# Mutations at the interface of a nanobody and a DUF1330 protein

The target is a DUF1330 domain-containing protein: MPKGYWVSVYRTISDPEKLAAYNKLARQAVQPWGGRTLVRGGRVVAHDAGIAERTVLVEFDSFEQAVAARESAAYQEALVALSDGVERDFRIVEGID

The starting binder is a nanobody (VHH): QVQLQQSGGGLVQAGGSLRLSCAASGRTSSRLDVGWFRQAPGKEREFVGGITAIGDITTYADSVRGRFTISRDDAKATVYLQMNSLKPEDTAVYYCATTVFDRSSGPVNAKQIWGQGTQVTVSS

In silico complex, binder last:
């Protein structure tokens, strides 16, 4: 079964304190859904239209599990803490077999 | 404080069925997301399935899809894991878990709450 991934690519971080609060809550929110953080704001090299900003990658055992995790009440609370503190491209994508 | 009380495990022959319960108690005014996990001796804990508080969206690990079903009883604040067509490979300690928010101190903080674990043993 293909893995599922959260891919979060940041464009602007206008409120670092909201981001910090969100990060703490989001890490807790993904644990019951089996989320494994593979990338958390490490070094970025950007090419073409890429932006050399914070990138986060979370792996789930399936695409459906990744979608369910985002729909969880715990993650929705984390989103409230984030509010308008960032601009980011957040995608849930299916991996390959 | 939210607590998760598990019940319903035991010994069963291959091909049999068991239903595990995960009952929430304490200070909760709303439904909880519930994830089910299992850990066999010498193995890492793995996700089995889960149900969301909003919309009752269920998801299952590939190894149990079609055999296990998750449901909710709001009146009892309980989530069930119905396990059918059990195999010896399903032998493990099963845990339910949720994330709750602690707003009693200054900044809002999240806590993971785990049930105590329920042994399921499937004999061949």
């Amino acid at each position: 079964m293909p893995k599922g991934y959260w891919v979060s690519v940041y464009r602007t971080i206008s409120d670092p304190e909201k981001l910090a609060a969100y990060n703490k809550l989001a890490r807790q929110a993904v644990q019951p859904w089996g989320g494994r953080t593979l990338v958390r704001g490490g070094r970025v090299v950007a090419h073409d239209a890429g932006i050399a900003e914070r990138t986060v990658l979370v792996e789930f055992d399936s695409f459906e599990q990744a979608v369910a995790a985002r729909e969880s009440a715990a993650y929705q609370e984390a989103l409230v803490a984030l509010s308008d503190g960032v601009e980011r491209d957040f995608r849930i994508v299916e991996g390959i077999d | 404080q939210v607590q998760l009380q598990q019940s319903g495990g035991g010994l069963v022959q291959a091909g049999g069925s068991l239903r595990l319960s995960c009952a929430a108690s304490g200070r909760t005014s709303s439904r909880l997301d519930v994830g089910w996990f299992r850990q066999a001796p010498g193995k890492e804990r793995e996700f089995v399935g889960g149900i969301t508080a909003i919309g009752d969206i269920t998801t299952y690990a590939d190894s149990v899809r079609g055999r296990f079903t998750i449901s909710r009883d709001d009146a009892k604040a309980t989530v069930y894991l119905q396990m059918n067509s059990l195999k010896p490979e399903d032998t493990a300690v099963y845990y339910c878990a949720t994330t709750v928010f602690d707003r009693s101190s200054g900044p809002v903080n999240a806590k993971q709450i785990w049930g105590q674990g329920t042994q399921v043993t499937v004999s061949s």

The site comprises two helical regions of the target, K24–Q31 and E64–A78, with loop residues including P32, W33 and S72. The nanobody meets it with all three CDRs and part of its framework. Numbering is sequential along each chain, following no antibody scheme, and residues belong to the binder unless assigned to the target. All structures and binding outcomes here come from computation, not measurement. Each variant is compared with the baseline, the best design so far.

## A53→V

A53→V comes out behind in the prediction. In CDR2, A53 only grazes target A73, and the valine variant cannot be placed reliably. A branched side chain may be too bulky here.

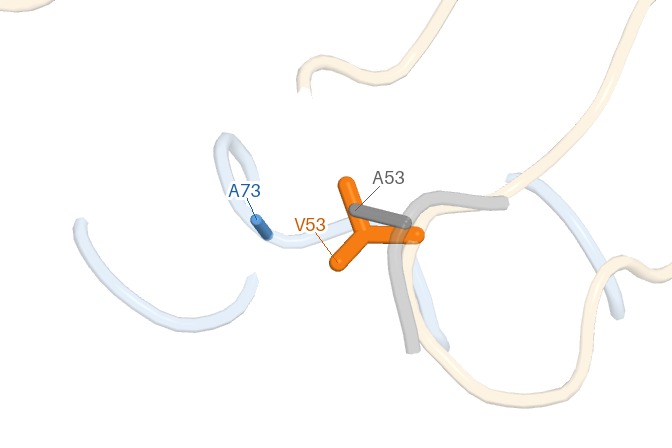
A53→V, with the old side chain in gray, the new one in orange and target A73 in blue. Only one of the repeated predictions is pictured each time, with dashes for its possible hydrogen bonds; the text follows the consensus of the predictions, so the two can differ.

## D33→E

D33→E is predicted to impair binding severely. D33, in CDR1, rests against target W33, S72 and A73 and hydrogen-bonds to the backbone of target A73 and A74. With glutamate, no dependable complex emerges. Since the charge is unchanged, these bonds probably require aspartate's shorter reach.

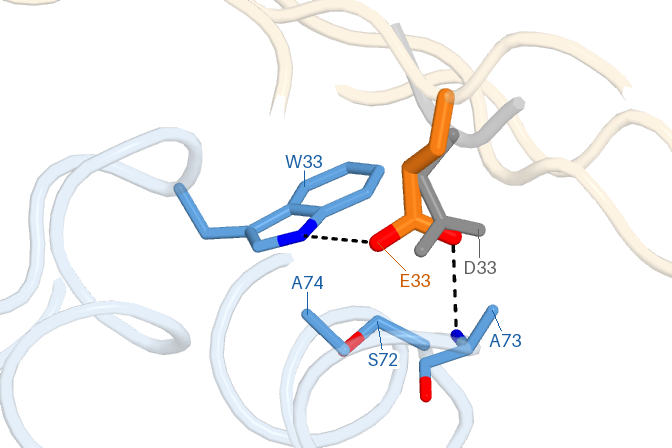
D33→E beside target W33, S72, A73 and A74.

## D56→S

The D56→S variant is expected to be a weaker binder. Its placement is uncertain, but D56 in CDR2 has no consistent partner on the target, so contacts do not explain the loss.

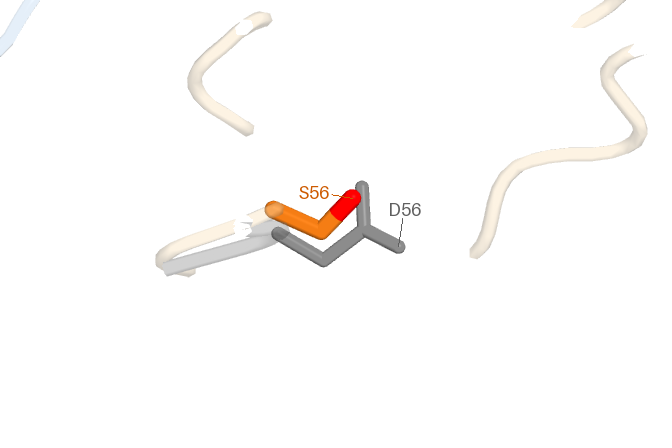
D56→S, with no target residue near enough to draw.

## T98→E

T98→E is predicted to destabilize the complex. T98, at the start of CDR3, lightly brushes target P32, and the variant has no well-defined binding mode. A longer, charged side chain may be hard to accommodate here.

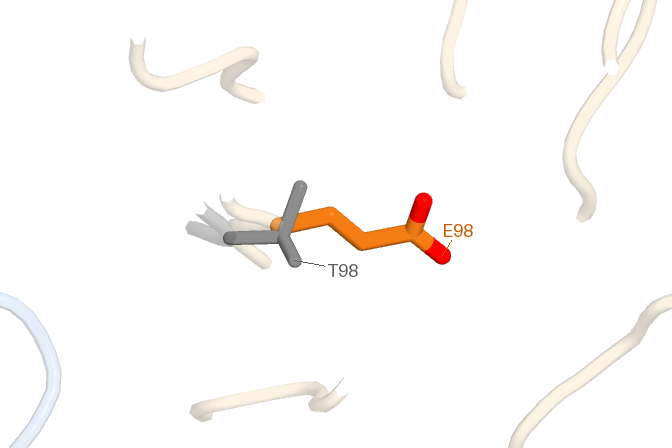
T98→E, with no target residue within drawing range.

## I51→T

I51→T leaves predicted binding about the same. Either side chain at this CDR2 position makes only marginal contact with target W33. Elsewhere, Q112 loses its hydrogen bond to the backbone of target Q28. The starting design remains the baseline.

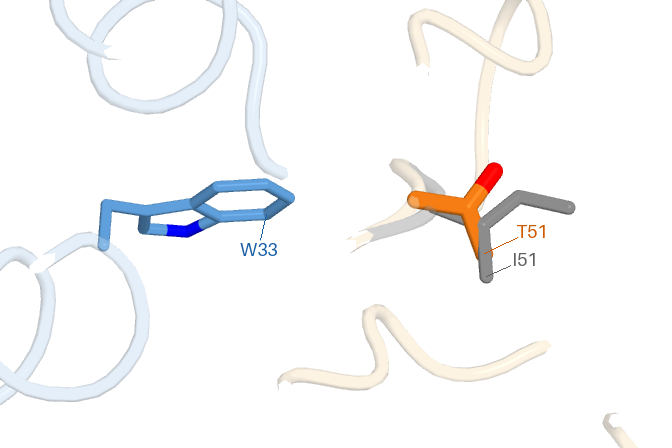
I51→T beside target W33.

## N109→D

N109→D comes out ahead in the prediction and is carried forward. Both residues at this CDR3 position merely skim target K24 and L25, although a negative charge near the lysine may help.

The modelled contacts shift elsewhere. F37 gains packing against target G34, and T99 against target A29. Meanwhile D33 parts from target W33, T52 parts from target A68, and Q112 loses its bond to the backbone of target Q28. No single contact clearly explains the gain.

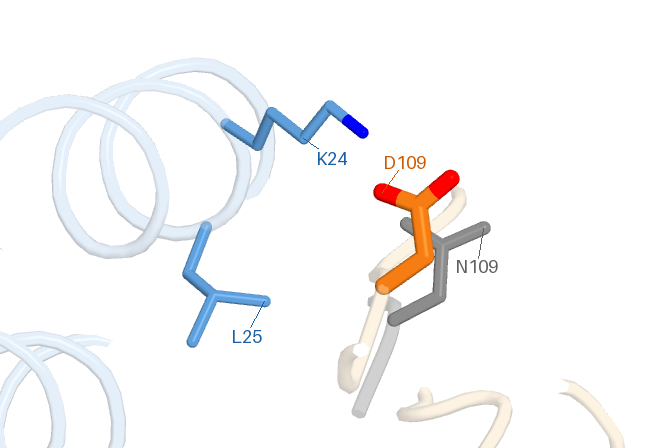
N109→D beside target K24 and L25.

## D102→E

With D102→E, the nanobody falls far behind in the prediction. D102 has no lasting contact with the target, yet the variant cannot be positioned with confidence. An effect on the shape of CDR3 is possible, but the contacts offer no explanation.

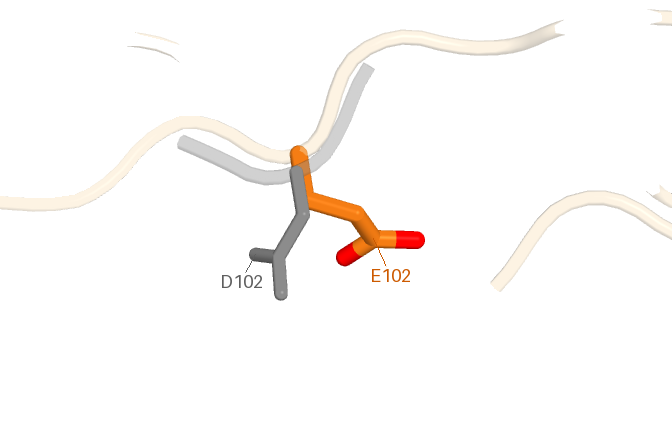
D102→E, with no target residue close enough to show.

## G50→K

G50→K is predicted to destabilize the complex greatly. G50 in CDR2 lies just within reach of target W33, and lysine leaves the binding mode unresolved. Having no side chain, glycine probably leaves room for the tryptophan, which also packs against binder F47, T52 and T59.

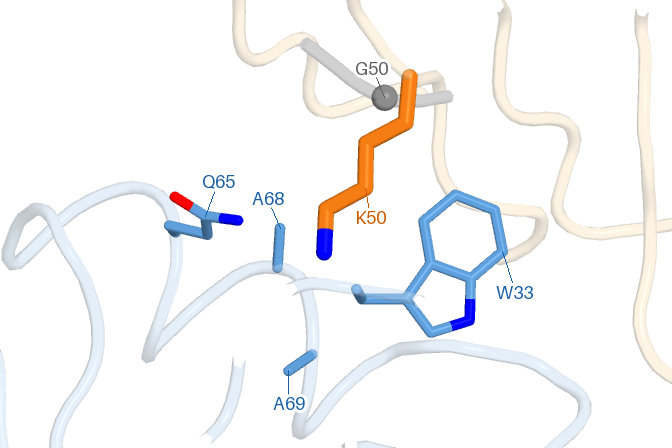
G50→K among target W33, Q65, A68 and A69.

## A110→S

A110→S is predicted to impair binding. In CDR3, alanine packs against target L25 and Q28, whereas serine only grazes these and target K24. The polar hydroxyl seems less suited to a spot beside leucine.

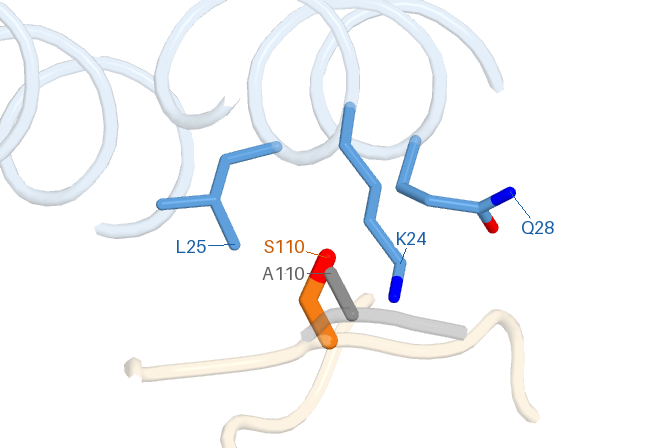
A110→S beside target K24, L25 and Q28.

## D33→R

A much weaker binder is expected from D33→R. The baseline aspartate packs against target S72 and A73 and still bonds to the backbone of target A73 and A74, while the arginine variant has no reliable placement. As with glutamate, a longer side chain probably cannot reproduce this geometry, and arginine also lacks the carboxylate that accepts hydrogen bonds.

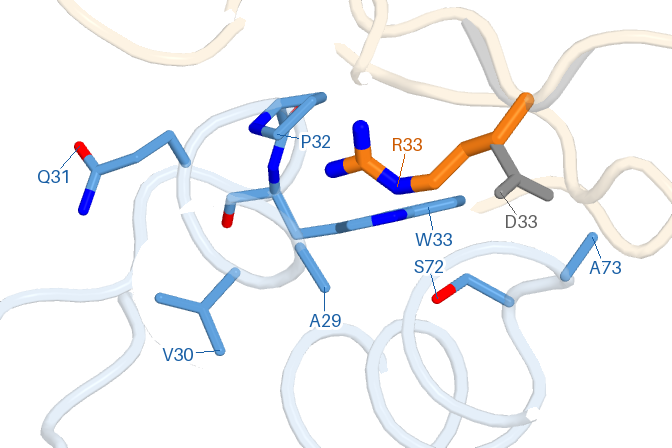
D33→R laid onto the earlier design's pose, with target A29, V30, Q31, P32, W33, S72 and A73.

## R103→Y

R103→Y is predicted to improve binding and joins N109→D in the baseline. This CDR3 position exchanges a salt bridge with target E77 for a hydrogen bond to the same residue. Exposed salt bridges often contribute little because water competes for both charges, and the more rigid tyrosine may engage the glutamate at a lower cost.

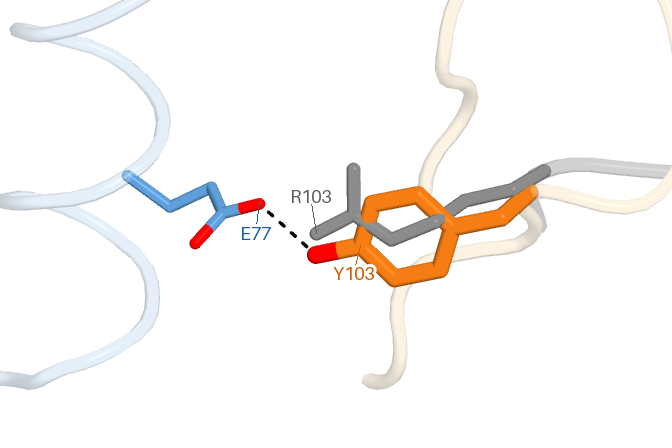
R103→Y beside target E77.

## K111→D

K111→D comes out behind in the prediction. Neither residue at this CDR3 position keeps in contact with the target, but D109 loses the packing against target K24 that it has in this baseline. A second acid so close to D109 may disturb the loop.

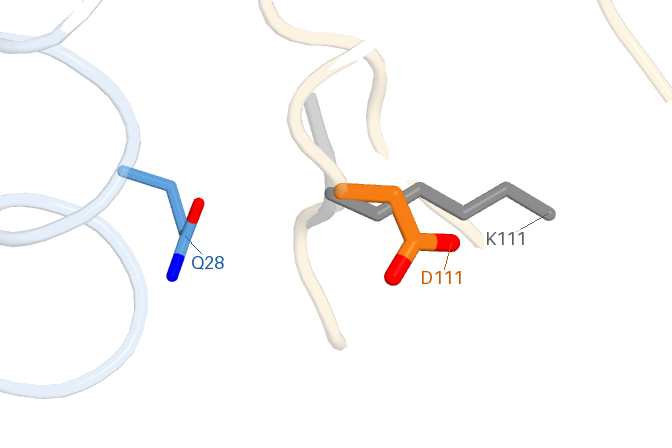
K111→D with target Q28.

## Y103→L

Y103→L is predicted to impair binding sharply. Leucine cannot form tyrosine's hydrogen bond to target E77 and finds no other steady partner. I54 also loses its packing against target A73. Together with the arginine result, this suggests that position 103 needs a long side chain able to donate a hydrogen bond.

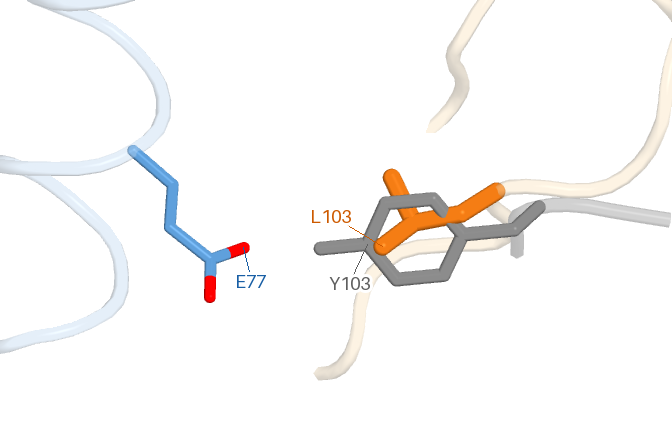
Y103→L beside target E77.

## D109→F

The D109→F variant is expected to be a far weaker binder. In this baseline, D109 packs against target K24 and forms a salt bridge with it. Phenylalanine gives no trustworthy model of the complex, perhaps because a wholly nonpolar side chain is a poor neighbor for the lysine's charge.

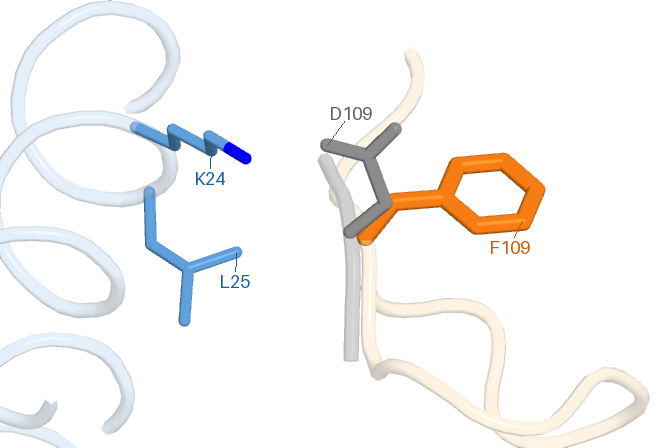
D109→F beside target K24 and L25.

## G50→R

G50→R comes out far behind in the prediction. Glycine's faint contact with target W33 gives way to an uncertain arrangement of the two proteins. Lysine and arginine both point to crowding, although their size cannot be separated from their positive charge.

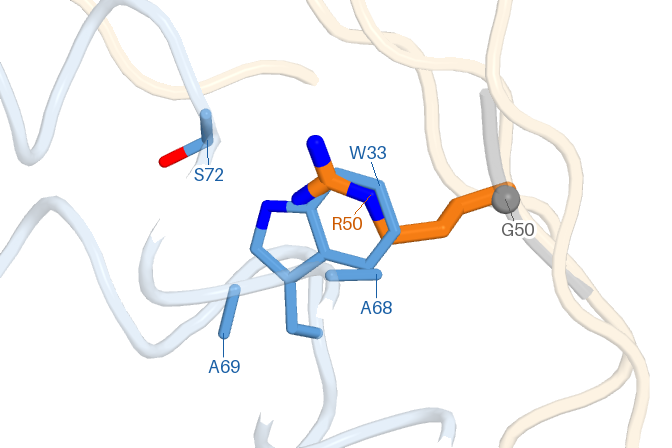
G50→R laid onto the earlier design's pose, with target W33, A68, A69 and S72.

## Q112→N

Q112→N is predicted to stabilize the complex greatly and is carried forward. Near the end of CDR3, the baseline glutamine packs only against target Q31. Asparagine packs against target Q28, Q31 and P32, and hydrogen-bonds to both the backbone and the side chain of target Q28. Removing one methylene apparently puts the same amide group where it fits the helix better.

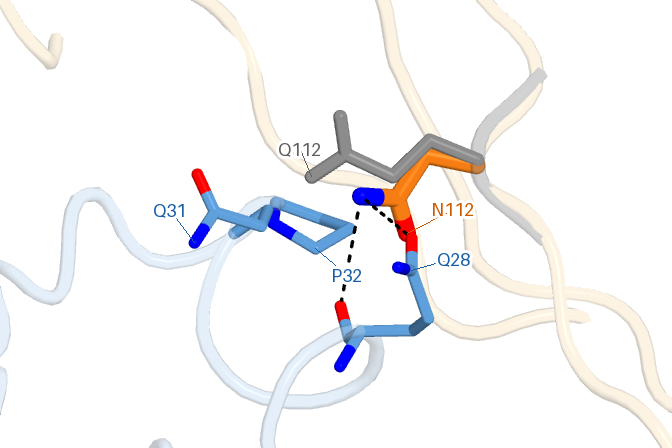
Q112→N beside target Q28, Q31 and P32.

## D109→Y

D109→Y comes out about level in the prediction, and the baseline keeps aspartate. Tyrosine gives up the packing and salt bridge with target K24 and only brushes target L25, so that bridge appears dispensable here. Its hydroxyl may make it more acceptable than phenylalanine, but this baseline also carries N112, which could cushion the loss.

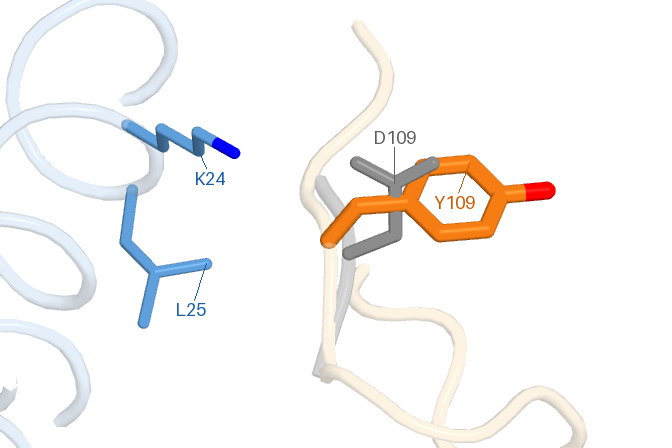
D109→Y beside target K24 and L25.

## R103→Y/N109→D/Q112→N

The best design overall carries R103→Y/N109→D/Q112→N and is expected to be a much stronger binder than the starting nanobody, with a confidently modelled interface.

Its sequence is: QVQLQQSGGGLVQAGGSLRLSCAASGRTSSRLDVGWFRQAPGKEREFVGGITAIGDITTYADSVRGRFTISRDDAKATVYLQMNSLKPEDTAVYYCATTVFDYSSGPVDAKNIWGQGTQVTVSS

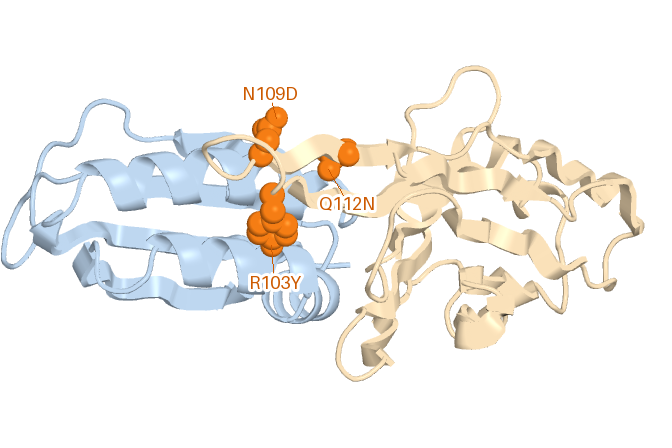
The whole final complex, with the target in pale blue, the binder in pale orange and the side chains of R103→Y/N109→D/Q112→N as orange spheres.

## What the target wants from a binder

The predictions favor polar groups with the right reach: aspartate at 33 for the backbone of target A73 and A74, asparagine at 112 for target Q28, and a long hydrogen-bond donor at 103 for target E77, with tyrosine the best of those tried. Position 109 favors aspartate near target K24, though tyrosine does about as well alongside N112.

Packing surrounds these bonds in the model. F47, T52 and T59 gather around target W33, F37 covers target P32 and G34, and F101, V108 and A110 meet target L25, while T99 adds a bond to the backbone of target Q28. Of these positions only 110 is varied, and there alanine is preferred to serine.

The predictions disfavor long basic residues in place of G50, valine at 53, glutamate or arginine at 33, leucine at 103, phenylalanine at 109 and new acids at 98 or 111. They also favor keeping D56 and D102, even though neither steadily touches the target.